Engineer: The target is the mRNA interferase HigB: MHVISRGTLRTFWESSPAYADAQSPMVEWYRHMEKATYRTPQELKAELRTASILKGSRVVFNIAGNKYRIILAIDYQRQLAKVRFVGTHAQYDQVDAETV

The starting minibinder is: QNWSRFARLILFILERLARYQGDKNKEFYEMLASSDDEDLEDIFLYEYKKNRKELEEEQGEEYIERVKERAARRRAARQ

Analyst: All the structures and binding outcomes here are model predictions, and none is a measurement.

Engineer: What does p.Asp42Asn/p.Tyr46Val, in the binder's third helix, do?

Analyst: It ranks lower than the starting design, which stays the reference. Originally Asp42 hydrogen-bonds to target His2, while Tyr46 lies against target His2, Gln79 and Leu80 and hydrogen-bonds to the backbone of Arg78 and Gln79. The mutant has no reliable pose, but valine is probably too short to cover that patch, and losing the charge at 42 may also matter.

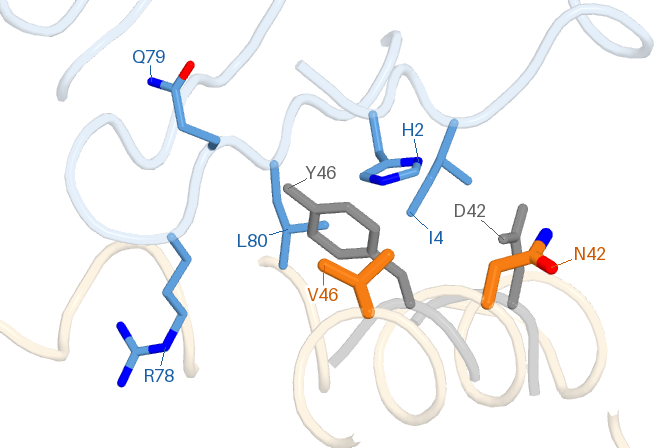
Binder p.Asp42Asn/p.Tyr46Val, with old side chains gray, new ones orange, and target His2, Ile4, Arg78, Gln79 and Leu80 blue. In every panel, a dashed line is a polar contact in that particular model; the discussion ignores those that don't recur across predictions.

Engineer: And p.Ile43Leu/p.Tyr46Gln, on the same helix?

Analyst: That is a large predicted loss. Ile43 normally sits against target Ile4 and Leu80, two hydrophobic strand residues. Leucine keeps that character with a different shape, while glutamine replaces a broad ring with a flexible amide. Either could loosen the fit, though the new contacts are uncertain.

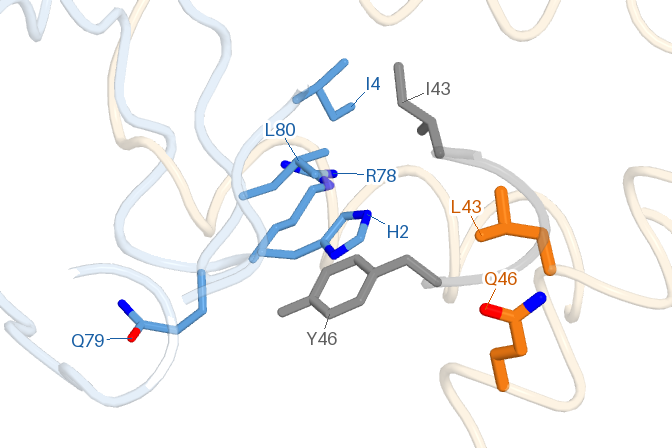
Binder p.Ile43Leu/p.Tyr46Gln overlaid on the reference pose, with target His2, Ile4 and Leu80.

Engineer: What about p.Ser34Gln/p.Tyr46Asp?

Analyst: It ranks far lower and cannot be placed with confidence. In the reference, Ser34 on the second helix hydrogen-bonds to target Arg84, and glutamine may be too long for that geometry. Aspartate at 46 removes the ring and would put a charge near target Leu80, where burial is likely costly.

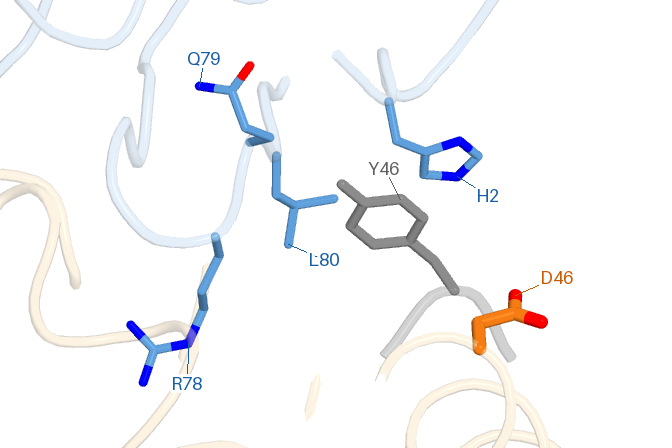
Binder p.Tyr46Asp overlaid on the reference pose, with target His2, Arg78, Gln79 and Leu80.

Engineer: How does p.Glu27Gln/p.Lys50Trp fare?

Analyst: It is expected to reduce affinity. Glu27, on the second helix, rests against target Ser57, whereas glutamine only grazes that area. Lys50, on the third, hydrogen-bonds to the backbone of target Arg78, and tryptophan finds no lasting contact. Binder Tyr20 also leaves target Gln77, so the hold on that loop appears looser.

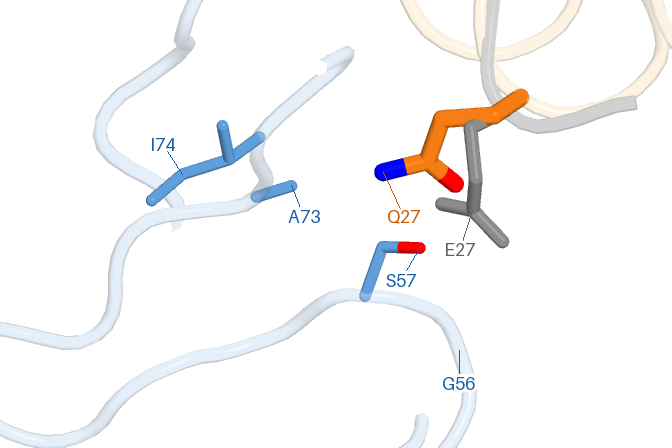
Binder p.Glu27Gln beside target Gly56, Ser57, Ala73 and Ile74.

Engineer: And the combination p.Leu17Gln/p.Glu27Gln?

Analyst: It ranks about level, so the reference stays. Leu17, on the first helix, hardly reaches target Arg78, but glutamine hydrogen-bonds to it. Gln27 now hydrogen-bonds to target Ser57, while binder Met31 loses target Ala81. Glutamine seems tolerable at 27, which casts suspicion on Trp50 in the previous design.

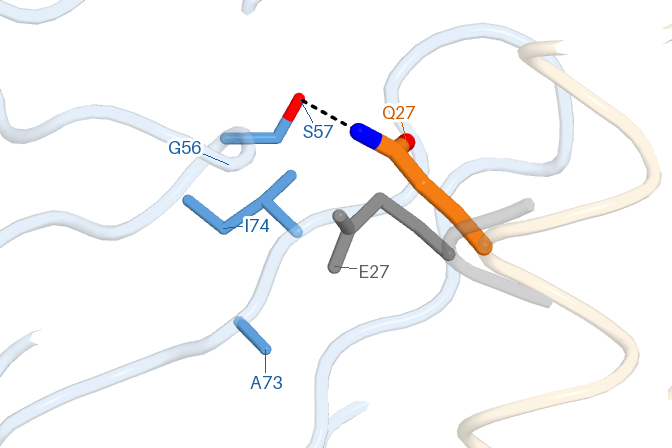
Binder p.Glu27Gln in this design, with target Gly56, Ser57, Ala73 and Ile74.

Engineer: What happens with p.Glu27Phe/p.Ser35Tyr?

Analyst: The prediction is a loss, with no dependable pose. Glu27 lies against target Ser57, and loop residue Ser35 only brushes target Lys82. Bulky rings may fit poorly in these polar surroundings, but their effects cannot be separated.

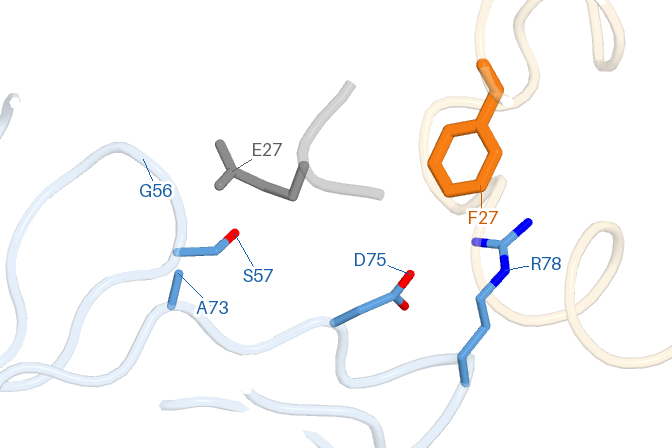
Binder p.Glu27Phe overlaid on the reference pose, near target Ser57, Asp75 and Arg78.

Engineer: And p.Phe28Asp/p.Asp39Trp?

Analyst: Affinity is expected to fall sharply. Phe28, on the second helix, presses against target Arg78 and Leu80. Asp39, on the third, touches target Ile4 and forms a salt bridge with Lys82. The new arrangement is unresolved, but the pair removes both a hydrophobic surface and a complementary charge.

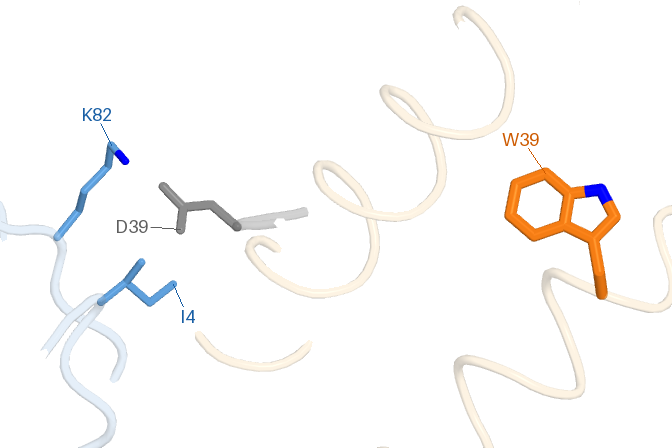
Binder p.Asp39Trp overlaid on the reference pose, with target Ile4 and Lys82.

Engineer: What does p.Leu11Lys/p.Tyr63Phe do?

Analyst: It gives a large predicted gain and becomes the reference, so both mutations carry forward. Positions 11 and 63, on the first and fourth helices, have no persistent target contact before or after, and binder Tyr20 loses its contact with target Gln77. The contacts do not explain the gain. An effect on the binder's own fold is possible, from either mutation or both.

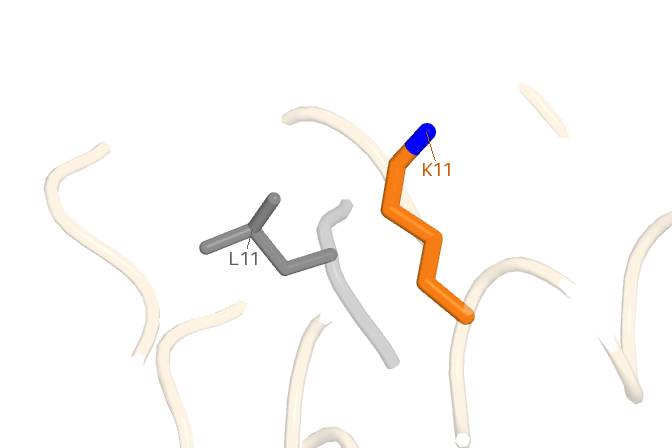
Binder p.Leu11Lys, with the old binder overlaid on the new pose and no target residue near enough to draw.

Engineer: On that background, how does p.Phe28Lys/p.Lys50Trp compare?

Analyst: It ranks far lower, and its placement is uncertain. Lysine at 28 would replace the ring against target Arg78 and Leu80 with a positive charge that the arginine may repel. Trp50 also removes the amine that bonds to that arginine's backbone.

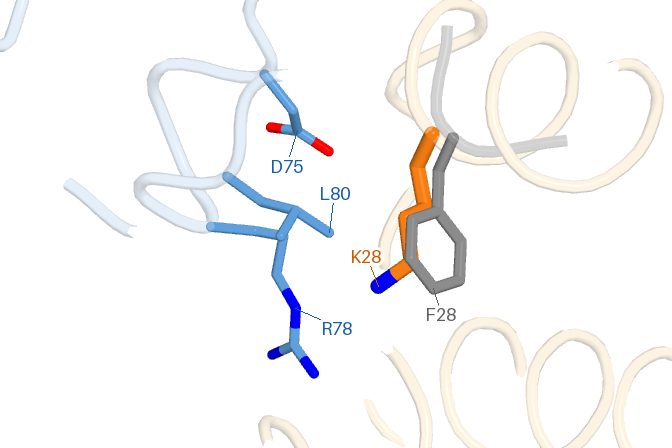
Binder p.Phe28Lys with target Asp75, Arg78 and Leu80.

Engineer: What about p.Phe28Tyr/p.Asp39Phe?

Analyst: This one is a predicted loss. Tyr28 keeps the ring's contacts with target Arg78 and Leu80. Phe39 touches target Ile4, Ser5 and Lys82 but cannot form aspartate's salt bridge, a plausible cost. The binder's loop also shifts, with Asp23 replacing Asn25 as a partner of target Arg78, so the cause is not isolated.

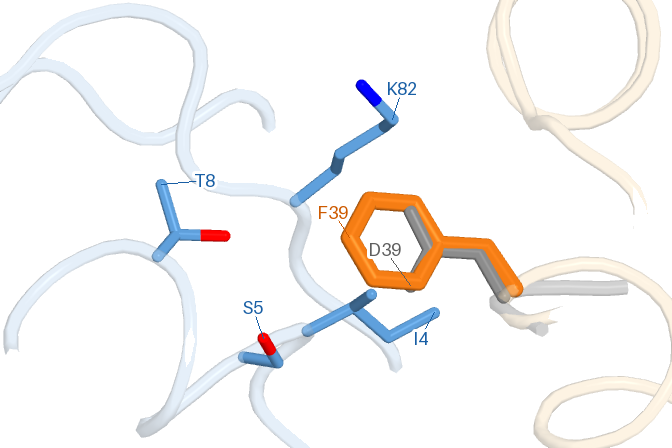
Binder p.Asp39Phe with target Ile4, Ser5, Thr8 and Lys82.

Engineer: And p.Lys24Gln/p.Met31Glu?

Analyst: It is expected to reduce affinity greatly. Loop residue Lys24 only skims target Arg78, but Met31, on the second helix, nestles against target Leu80, Ala81 and Lys82. No trustworthy pose emerges. My inference is that a carboxylate sits badly on this largely nonpolar patch, despite the nearby lysine.

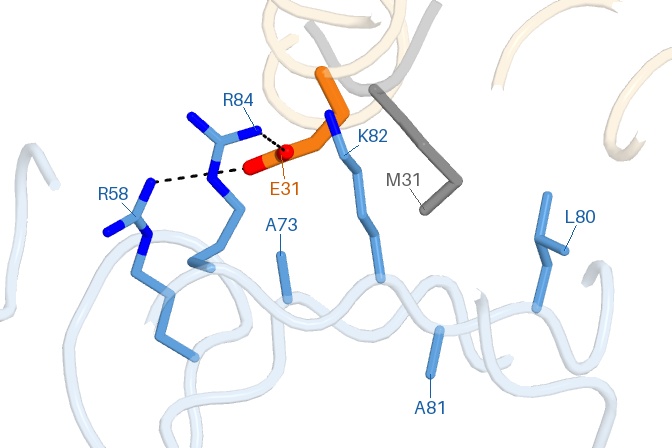
Binder p.Met31Glu with target Ala73, Leu80, Ala81 and Lys82.

Engineer: How does p.Ser34Asp/p.Tyr46Asn come out?

Analyst: It ranks lower. Asp34 turns serine's hydrogen bond with target Arg84 into a salt bridge, and binder Asp23 and Glu47 gain bridges to target Arg78. Asn46, however, keeps only target His2, giving up Gln79, Leu80 and the backbone bonds. The added charge pairs apparently cannot make up for the ring.

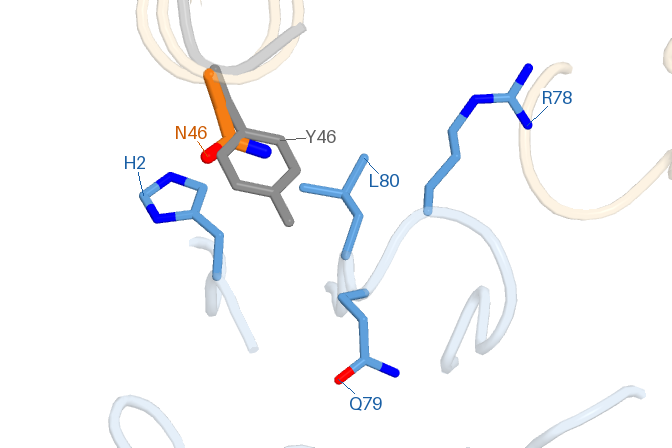
Binder p.Tyr46Asn with target His2, Arg78, Gln79 and Leu80.

Engineer: What about p.Tyr20Arg/p.Met31Ile?

Analyst: It is expected to enhance affinity, and both mutations join the reference. Position 20, on the first helix, has no stable target contact with either residue. Ile31 keeps target Leu80 and Lys82 while dropping Ala81. Nearby, binder Glu27 reaches target Asp75, and binder Asp23 takes over from Asn25 at target Arg78, though close to Asp75's like charge. A stiffer hydrophobic side chain may suit position 31, but Arg20 could also contribute.

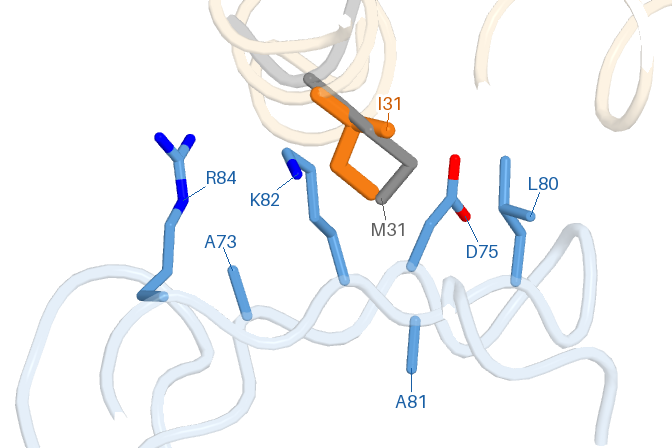
Binder p.Met31Ile with target Ala73, Leu80, Ala81 and Lys82.

Engineer: And p.Phe28His/p.Tyr46Gln?

Analyst: The predicted loss is large. His28 stays against target Arg78 and hydrogen-bonds to it and Asp75, while Gln46 touches only target His2. Both positions let go of target Leu80, and binder Asp42 loses its bond to His2. New polar bonds seem a poor trade for covering that leucine.

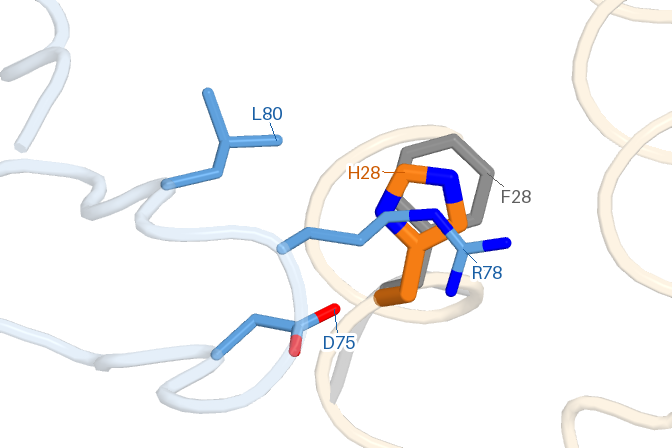
Binder p.Phe28His with target Asp75, Arg78 and Leu80.

Engineer: What does p.Glu27Ala/p.Tyr46Phe do?

Analyst: The ranking is essentially unchanged, and neither is kept. Ala27 loses target Ser57 but still touches Asp75. Phe46 lies against target His2, Gln79 and Leu80 without tyrosine's backbone hydrogen bonds. That suggests the ring matters more than its hydroxyl, and that the Ser57 bond is dispensable.

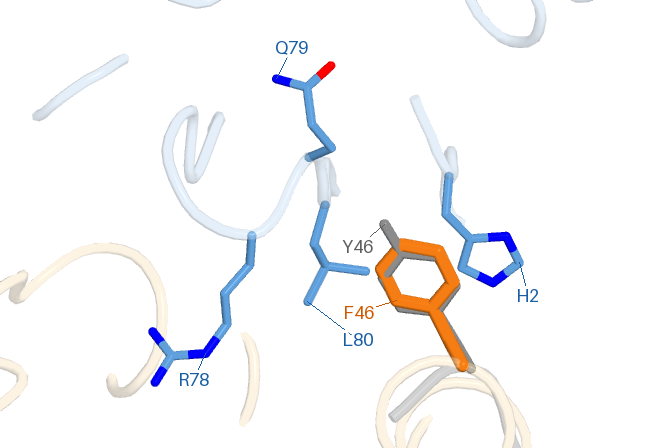
Binder p.Tyr46Phe with target His2, Arg78, Gln79 and Leu80.

Engineer: And p.Tyr46Phe/p.Arg74Ala?

Analyst: It ranks alongside the reference, which stays. Position 74, on the fourth helix, makes no sustained target contact as arginine or alanine. Phe46 again covers target His2, Gln79 and Leu80, supporting the idea that the hydroxyl is optional.

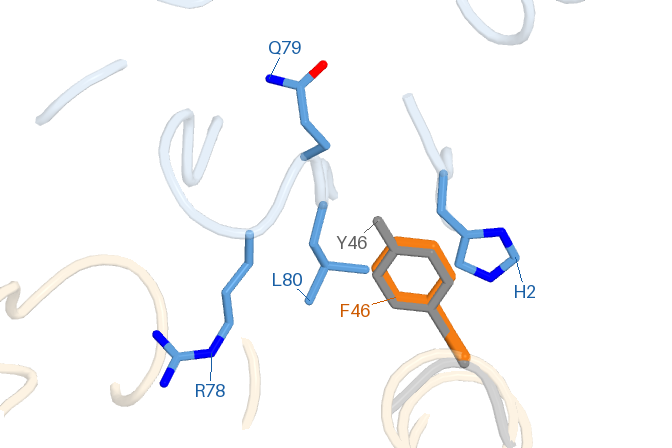
Binder p.Tyr46Phe in this design, beside target His2, Arg78, Gln79 and Leu80.

Engineer: How about p.Glu41Ile/p.Tyr46Phe?

Analyst: Neither gain nor loss is predicted, so the reference holds. Although on the third helix, position 41 does not engage the target before or after, and Phe46 packs as before. Binder Asp23 and Glu47 lose their salt bridges to target Arg78 as Asn25 regains its hydrogen bond, so that arginine's polar partners look interchangeable.

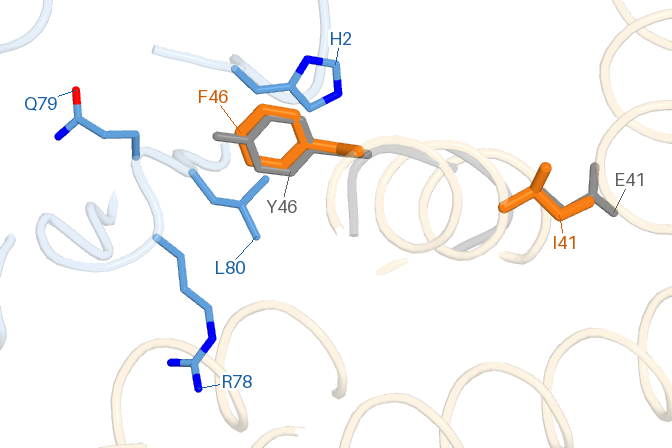
Binder p.Glu41Ile/p.Tyr46Phe with target His2, Arg78, Gln79 and Leu80.

Engineer: What happens with p.Glu27Asp/p.Asp42Glu?

Analyst: It ranks about the same and is not adopted. The shorter Asp27 still hydrogen-bonds to target Ser57 and touches Asp75. The longer Glu42 keeps the bond to target His2 and the contact with Ile4, and also leans on the histidine. Both sites appear to accept either acid.

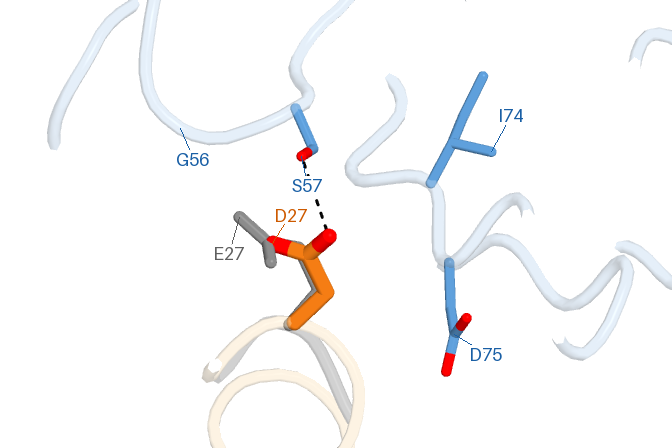
Binder p.Glu27Asp with target Gly56, Ser57, Ile74 and Asp75.

Engineer: And p.Ala18Asp/p.Gln21Tyr, on the first helix?

Analyst: It ranks far lower. Both original residues make only glancing contact with target Arg78, as does Tyr21. Asp18 forms a salt bridge with it, while binder Asp23 and Glu47 lose theirs. Those bridges vanish without penalty in another design, so the contacts do not readily explain the drop.

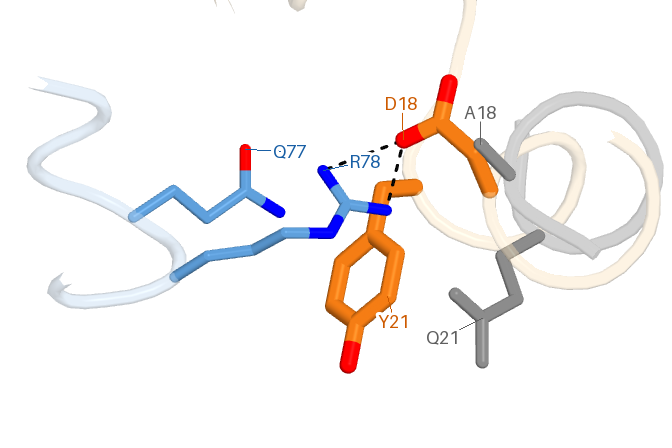
Binder p.Ala18Asp/p.Gln21Tyr with target Gln77 and Arg78.

Engineer: Which design is best overall?

Analyst: The one carrying p.Leu11Lys/p.Tyr20Arg/p.Met31Ile/p.Tyr63Phe, which ranks far higher than the start: QNWSRFARLIKFILERLARRQGDKNKEFYEILASSDDEDLEDIFLYEYKKNRKELEEEQGEEFIERVKERAARRRAARQ

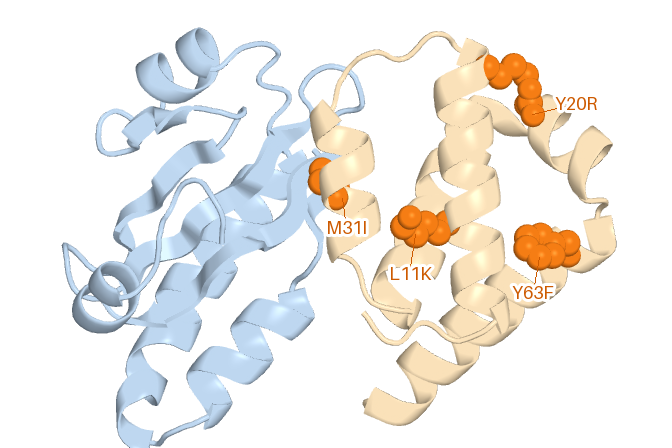
The final complex, with the target pale blue, the binder pale orange and side chains that differ from the start as orange spheres.

Engineer: So what does HigB want from a binder?

Analyst: The predictions favor hydrophobic cover over target Leu80 and Ile4, supplied by the binder's second and third helices: phenylalanine at 28, a nonpolar residue such as isoleucine at 31, isoleucine at 43, and tyrosine or phenylalanine at 46. Around that core, the favored designs keep Asp39 for target Lys82, an acid at 42 for His2, Ser34 for Arg84, and Lys50 for the backbone of target Arg78. Position 27 is more permissive, and positions away from the interface also deserve attention.

They disfavor polar or charged replacements at 28, 31 and 46, losing the ring at 46, and bulky aromatics at 39 or 50, although each was changed alongside another position. Extra hydrogen bonds or salt bridges bring no predicted gain when the hydrophobic core is given up.